A binder for this site had to satisfy several kinds of chemistry at once. The target, a DUF2750 domain-containing protein from Gammaproteobacteria, presented polar strands, an acidic loop and a helical patch where greasy side chains sat among charged ones. The binder was a nanobody of 117 residues, numbered here sequentially along the chain rather than by an antibody scheme. All structures and binding effects described here were computed, and none has been tested by experiment.

The target sequence: MSPEDQKALSNLSAEERYDYLLDAIIKNEQVWTLQSVDGVVLMSSDRVECLPIWPHAELAKEWASGDWDDCYPASIDLDSWMSRWLPGMEEDGYSLAMFPSVNEEGIVMTPAELRDQLETED

The starting nanobody: QVQLQESGGGLVQAGGSLRLSCAASGSDGEILIAGWYRQAPGKQRELVAVISDASTYYADSVKGRFTISRDNAKNTVYLQMDSLRPEDTAVYYCNALIFTDSLSDYWGQGTQVTVSS

The two are predicted to dock like this:
Amino acid sequence: MSPEDQKALSNLSAEERYDYLLDAIIKNEQVWTLQSVDGVVLMSSDRVECLPIWPHAELAKEWASGDWDDCYPASIDLDSWMSRWLPGMEEDGYSLAMFPSVNEEGIVMTPAELRDQLETED
Amino acid sequence: QVQLQESGGGLVQAGGSLRLSCAASGSDGEILIAGWYRQAPGKQRELVAVISDASTYYADSVKGRFTISRDNAKNTVYLQMDSLRPEDTAVYYCNALIFTDSLSDYWGQGTQVTVSS
């Protein structure tokens, strides 16, 4: 994506980023996470451990440019997301941070809530 | 218990090739994300390559020379290393996030790669 598009998306409100992310996951049939030298990146939000996710690799990389600058984007196919990741995260008690940006945190939801949204939007 | 078993390391001359393998055994779990990492003596561990369902990532130092791949039927991840350089000398570790009912992260024991000049 162009740098102009990347900046515009990062400046959206949390609700606008959430809506964009849901549409992008369905349209592109994938979601982006980050990997570090210690495995998948997890963050704390409101005292809950969350997996941050993004609609595009460039946005995940942009978010990582600060304290996480040694991290790398990794995509997950929608089929694997729905049948493996969300159930596994639900079992482990993790939540999701929906498209956090450098300027603002993302909406937090449970794996069950996101599964319901993705099934409804499809 | 799940175990990751690396193989394929060894001694090779600069410019040569090696293929590392990492097989998950001991459960019916499925690899979701896997990666190869390396640690040279006195250095911190660094990420070499990552593979997920549809994407790969490579460190700049290996881009164009190394290829990560996977065989889901064998629950195995590979690292094809071409055009090897002495700077690639390190212990190479496999890491995988594996799904059973939950998500669990596993590390292999490491395999030595030594590239002579």

In the starting model, the nanobody's CDR1 and CDR3 loops covered the target's helical patch around R84, W85 and G88. CDR2 lay along the strand from Y72 to D77, and the framework met the loop from S36 to D38.

The first candidate was I33L, in CDR1. In terms of predicted binding, it was neither a gain nor a loss. Leucine packed against the target's Q35 and W85 just as isoleucine had, suggesting that either hydrophobic shape would serve. I33 was kept.

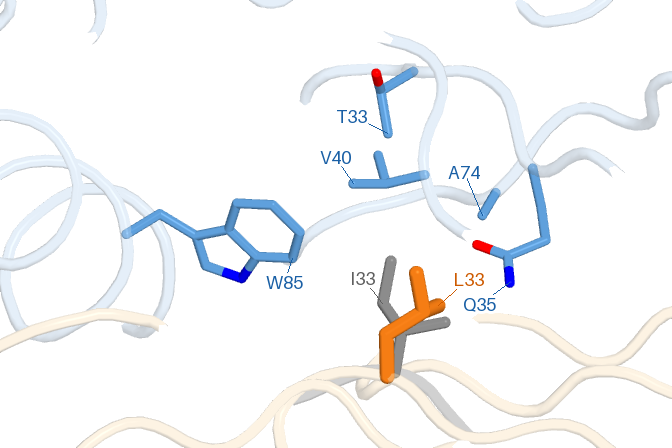
I33L beside the target's Q35 and W85, with the old side chain in gray, the new one in orange and target residues in blue. Each close-up shows one of several predicted models, with close polar atoms joined by dashes; the text counts only contacts that most of the models share.

Next came A54S, in CDR2. Judged against the starting design, its modeled hold on the target was firmer. Alanine had only grazed the target's Q30, S75 and D77. Serine hydrogen-bonded to S75 and D77 through its hydroxyl, and its backbone also bonded to S75. A closer fit to this polar strand may explain the gain, and the candidate became the best design so far.

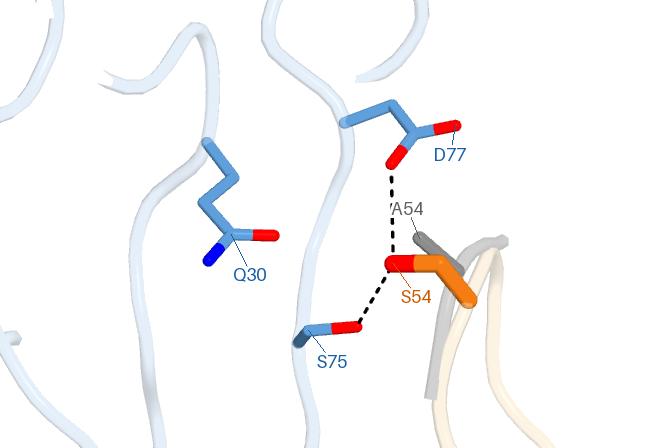
A54S with the target's Q30, S75 and D77.

Swapping in N95S and S102I together, both in CDR3, left the nanobody a much weaker predicted binder. Position 95 lost its faint contact with the target's Q35 and G39, while position 102 traded packing on E91 for a backbone hydrogen bond to D92. Farther off, the binder's Y37 lost a hydrogen bond to Q35, and the backbone of S54 lost its bond to S75. Neither substitution could be blamed alone, and both were dropped.

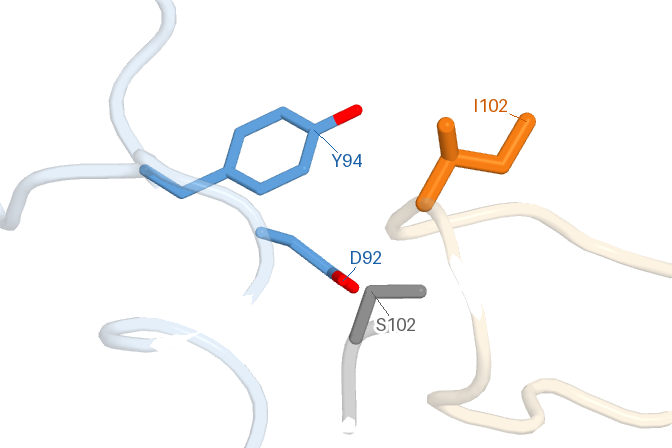
S102I near the target's D92 and Y94, with the old binder laid onto the new pose.

When S52G and S54T were introduced into CDR2, predicted binding was greatly weakened. Both serines had hydrogen-bonded to the target's S75, and S54 to D77 as well. The variant had no reliable docked structure, so its contacts could not be read. Threonine's extra methyl might have crowded the strand, but that was not tested separately, and the pair was discarded.

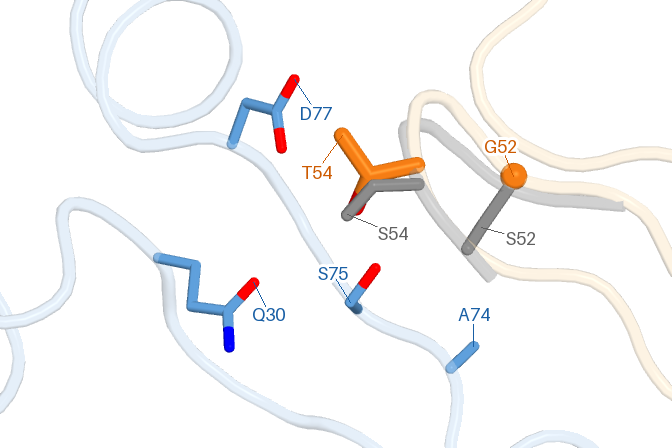
S52G and S54T near the target's A74, S75 and D77, with the variant laid onto the earlier design's pose.

The story with Y57L, also in CDR2, was that it bound far worse in the prediction. Tyrosine had both packed against and hydrogen-bonded to the target's Y72. Leucine has neither a flat ring nor a hydroxyl, but with no trustworthy pose to inspect, the cause remained unclear. Y57 stayed.

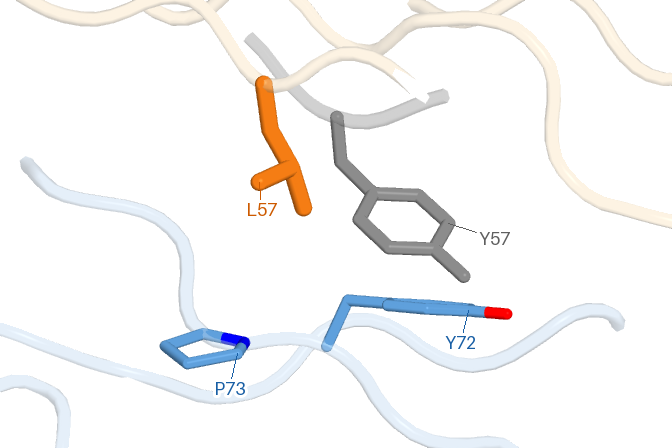
Y57L with the target's Y72 and P73.

L103Y, in CDR3, was predicted to impair binding severely. Leucine had rested on the target's W85 and G88, with its backbone hydrogen-bonded to D92. Glycine lets a neighbor come very close to a helix, and a long, rigid tyrosine may not have fitted there. No convincing complex emerged, and leucine was retained.

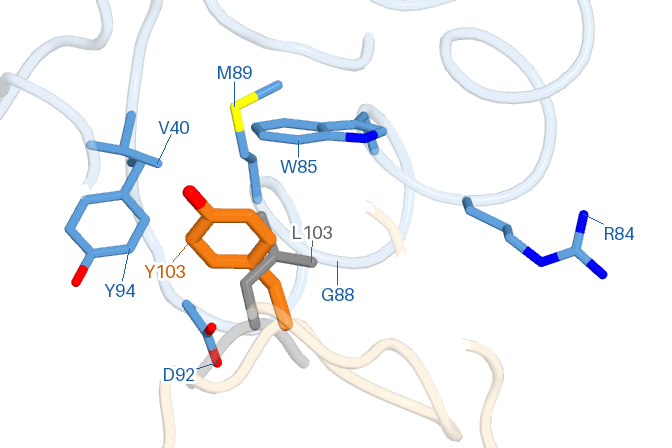
L103Y among the target's W85, G88, D92 and Y94.

In terms of computed binding, the CDR2 substitution S55Y was a large step backward. Serine had nestled against the target's W32 and hydrogen-bonded with both the side chain and the backbone of S75. Tyrosine could not be placed in a dependable complex, plausibly because its ring needs more room and carries the hydroxyl too far out to make those bonds. It was not adopted.

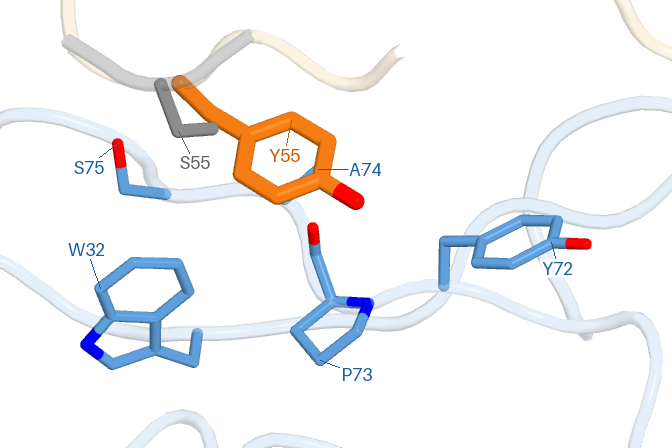
S55Y near the target's W32 and S75, with the variant laid onto the earlier design's pose.

The next candidate carried D105Q in CDR3, and its predicted grip was firmer than that of the best design so far. Aspartate had merely brushed the target's G39. Glutamine packed against it and hydrogen-bonded to the backbone of D38 and V40, while the binder's W107 gained contact with D38. Glutamine is longer, can donate hydrogen bonds and brings no negative charge to an acidic loop, all of which probably helped. It was carried forward alongside A54S.

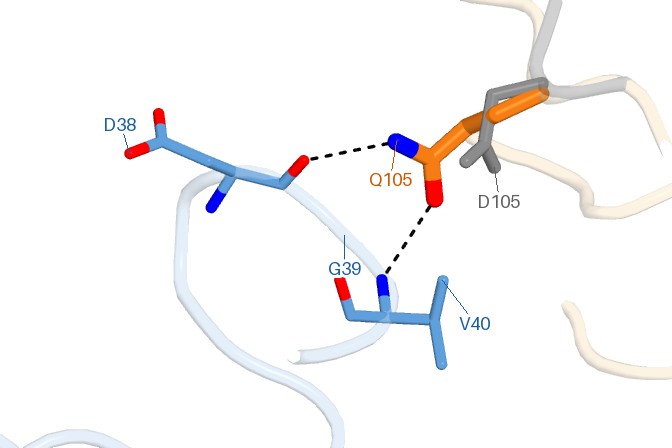
D105Q with the target's D38, G39 and V40.

Swapping in D53N, in CDR2, made for a weaker predicted binder. Aspartate had sat close to the like charge of the target's D77, but it had also packed on I76 and D77, hydrogen-bonded to the D77 backbone and paired backbone to backbone with S75. Asparagine kept only glancing contact with D77 and S80, and the neighboring S54 lost its bond to D77. Aspartate's anchoring apparently outweighed any repulsion, so it stayed.

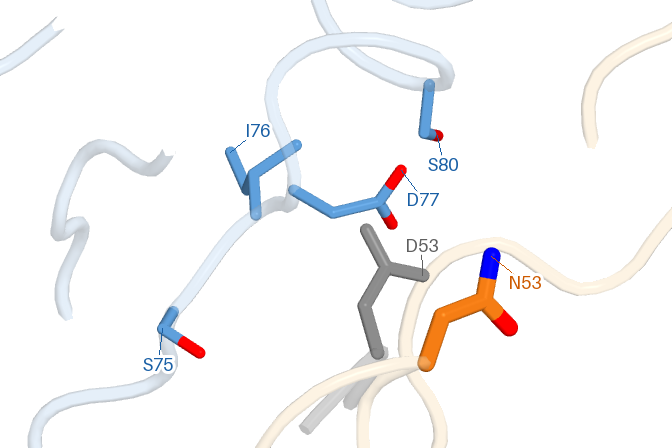
D53N with the target's S75, I76, D77 and S80.

When S52G and Y57A were introduced together in CDR2, modeled binding improved. Glycine gave up serine's packing on the target's A74 and its hydrogen bonds to S75. Alanine still touched Y72 but no longer reached P73. Meanwhile, the binder's I33 settled onto A74 and S55 onto S75, although S54 lost its side-chain bond to S75.

Smaller side chains may have let the loop seat differently, though the contacts did not fully explain the gain, and neither substitution could be credited alone. The result did show that S52G was not always harmful and that position 57 could do without a ring. This became the best design so far.

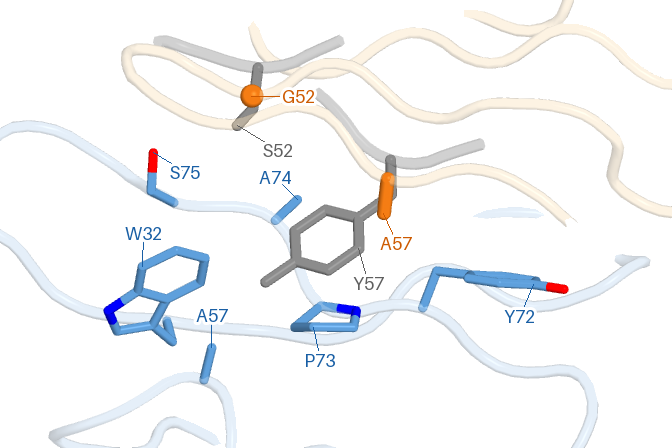
S52G and Y57A along the target's Y72, P73, A74 and S75.

As for V50I with S55G, both in CDR2, the candidate was expected to bind far worse. Valine had packed on the target's Q35 and Y72, and serine had held W32 and S75. Glycine removes the hydroxyl that bonded to S75, and isoleucine adds bulk, so either could have mattered. The pair yielded no credible pose and was set aside.

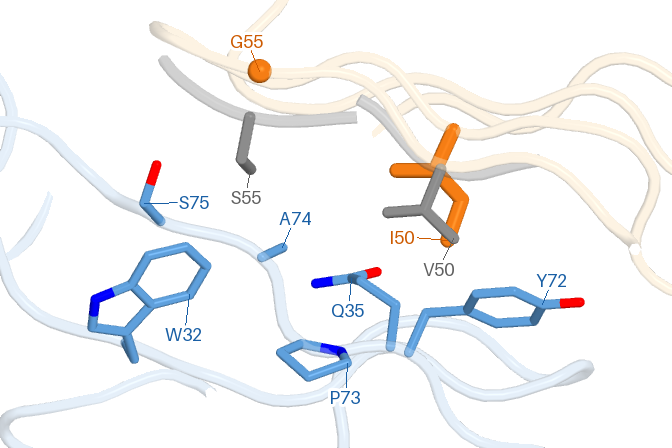
V50I and S55G near the target's W32, Q35, Y72 and S75.

A59I, in CDR2, probably made no difference to binding, going by the model. Isoleucine packed on the target's Y72, which alanine had hardly reached. However, the binder's V50 lost its own contact with Y72, and Y37 lost its bond to Q35. Contacts seemed to have been redistributed with no net benefit, and A59 remained.

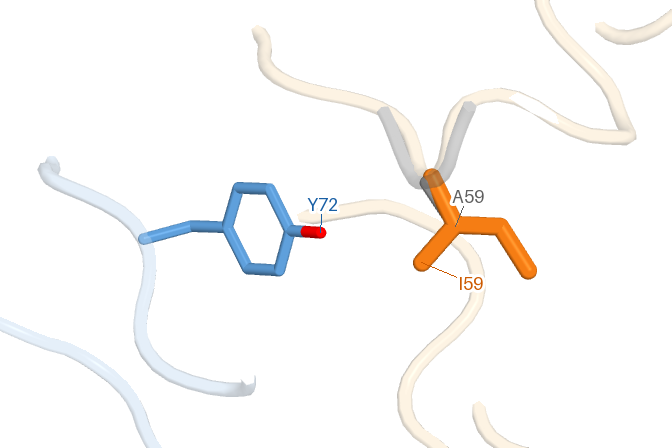
A59I beside the target's Y72.

In terms of predicted binding, S54G came out level with the best design so far. Glycine lost the hydrogen bond to the target's D77 but preserved the backbone bond to S75. In this version of CDR2 the hydroxyl looked dispensable, hinting that the earlier gain from A54S owed something to backbone placement. Serine was kept.

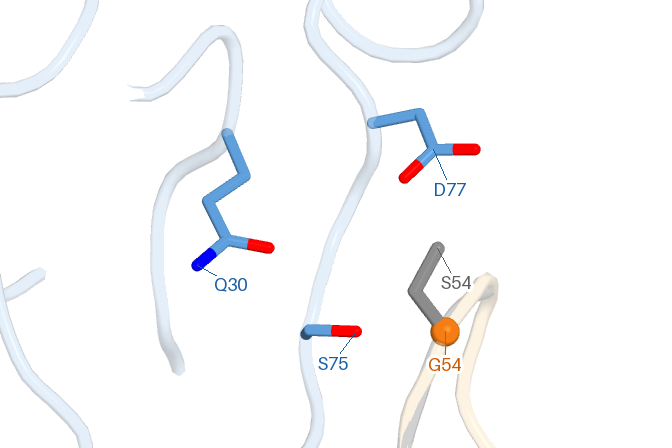
S54G with the target's Q30, S75 and D77.

Judged against the best design so far, the CDR2 variant V50F had a looser computed hold. Phenylalanine kept valine's contacts with the target's Q35 and Y72 and reached A74 too. But the binder's I33 came off A74, and L47 came off Q35 and S36. The ring appeared to win its place at its neighbors' expense, and it was rejected.

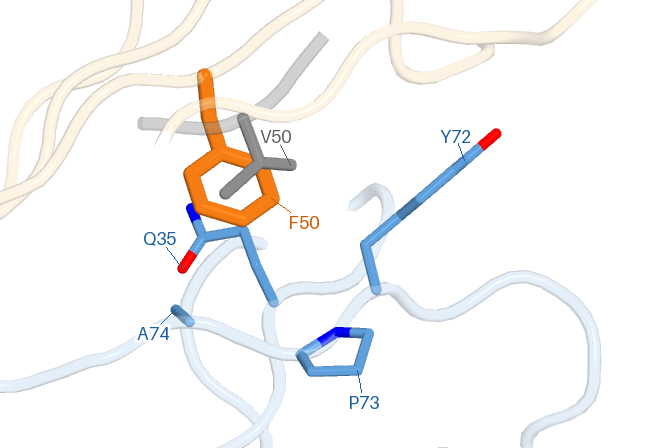
V50F with the target's Q35, Y72 and A74.

Swapping in S55L in CDR2 and F99L in CDR3 left a far weaker predicted binder. Leucine could not reproduce serine's side-chain hydrogen bonds to the target's S75, and at position 99 it replaced a ring that had lain on R84 and G88. No dependable complex was found. The loss matched the other candidates lacking S55, but the share due to F99L was unknown, and neither was kept.

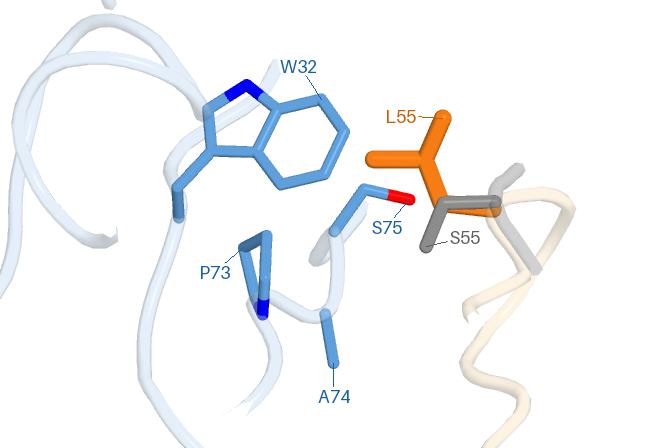
S55L near the target's W32 and S75, with the variant laid onto the earlier design's pose.

When S54K was introduced, predicted binding was essentially unchanged. Lysine replaced serine's hydrogen bond to the target's D77 with packing and a salt bridge, and the backbone bond to S75 survived again. Pairing charges carries a cost in lost hydration, which may be why the bridge brought no advantage. S54 stayed.

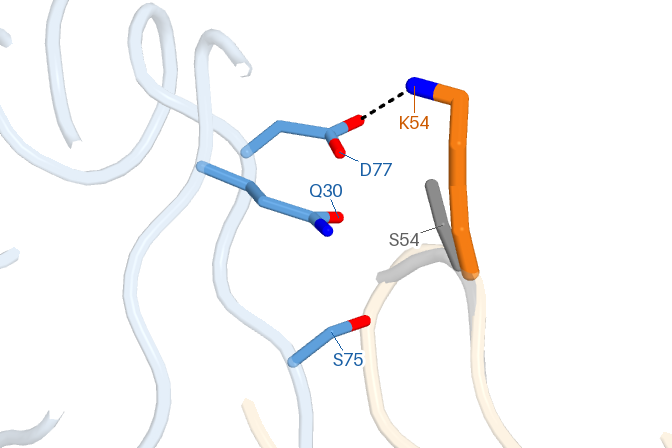
S54K with the target's Q30, S75 and D77.

The best design overall combined S52G, A54S, Y57A and D105Q. It had a confidently modeled interface and was predicted to bind far better than the starting nanobody.

Its sequence: QVQLQESGGGLVQAGGSLRLSCAASGSDGEILIAGWYRQAPGKQRELVAVIGDSSTAYADSVKGRFTISRDNAKNTVYLQMDSLRPEDTAVYYCNALIFTDSLSQYWGQGTQVTVSS

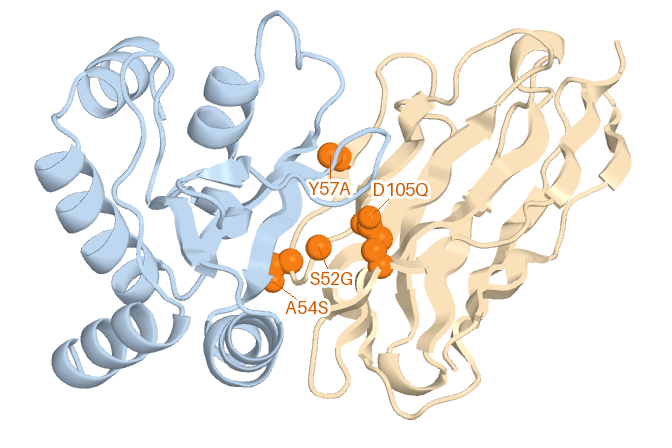
The final complex, with the target in pale blue, the binder in pale orange and the side chains that differ from the start as orange spheres.

For this target, the predictions favor a compact CDR2 hydrogen-bonded along the strand at S75 and D77. That means aspartate at binder position 53, serine at 55 and a backbone at 54 placed to reach S75, as it was with serine, glycine or lysine. Valine suited position 50, and glycine at 52 with alanine at 57 worked as a pair. Facing the target's acidic loop, they favor a neutral hydrogen-bond donor such as glutamine at 105.

On the helical patch, the favored design kept hydrophobic cover from binder residues L32, I33, L97, F99 and L103, with leucine also acceptable at 33. It also kept salt bridges from the binder's E30 to the target's R84 and from its R45 to D38, though neither was tested. The predictions argue against aromatic rings at 50, 55 and 103, against leucine at 57 and against neutralizing D53 with asparagine. They also caution against valuing a new contact before checking what its neighbors lose.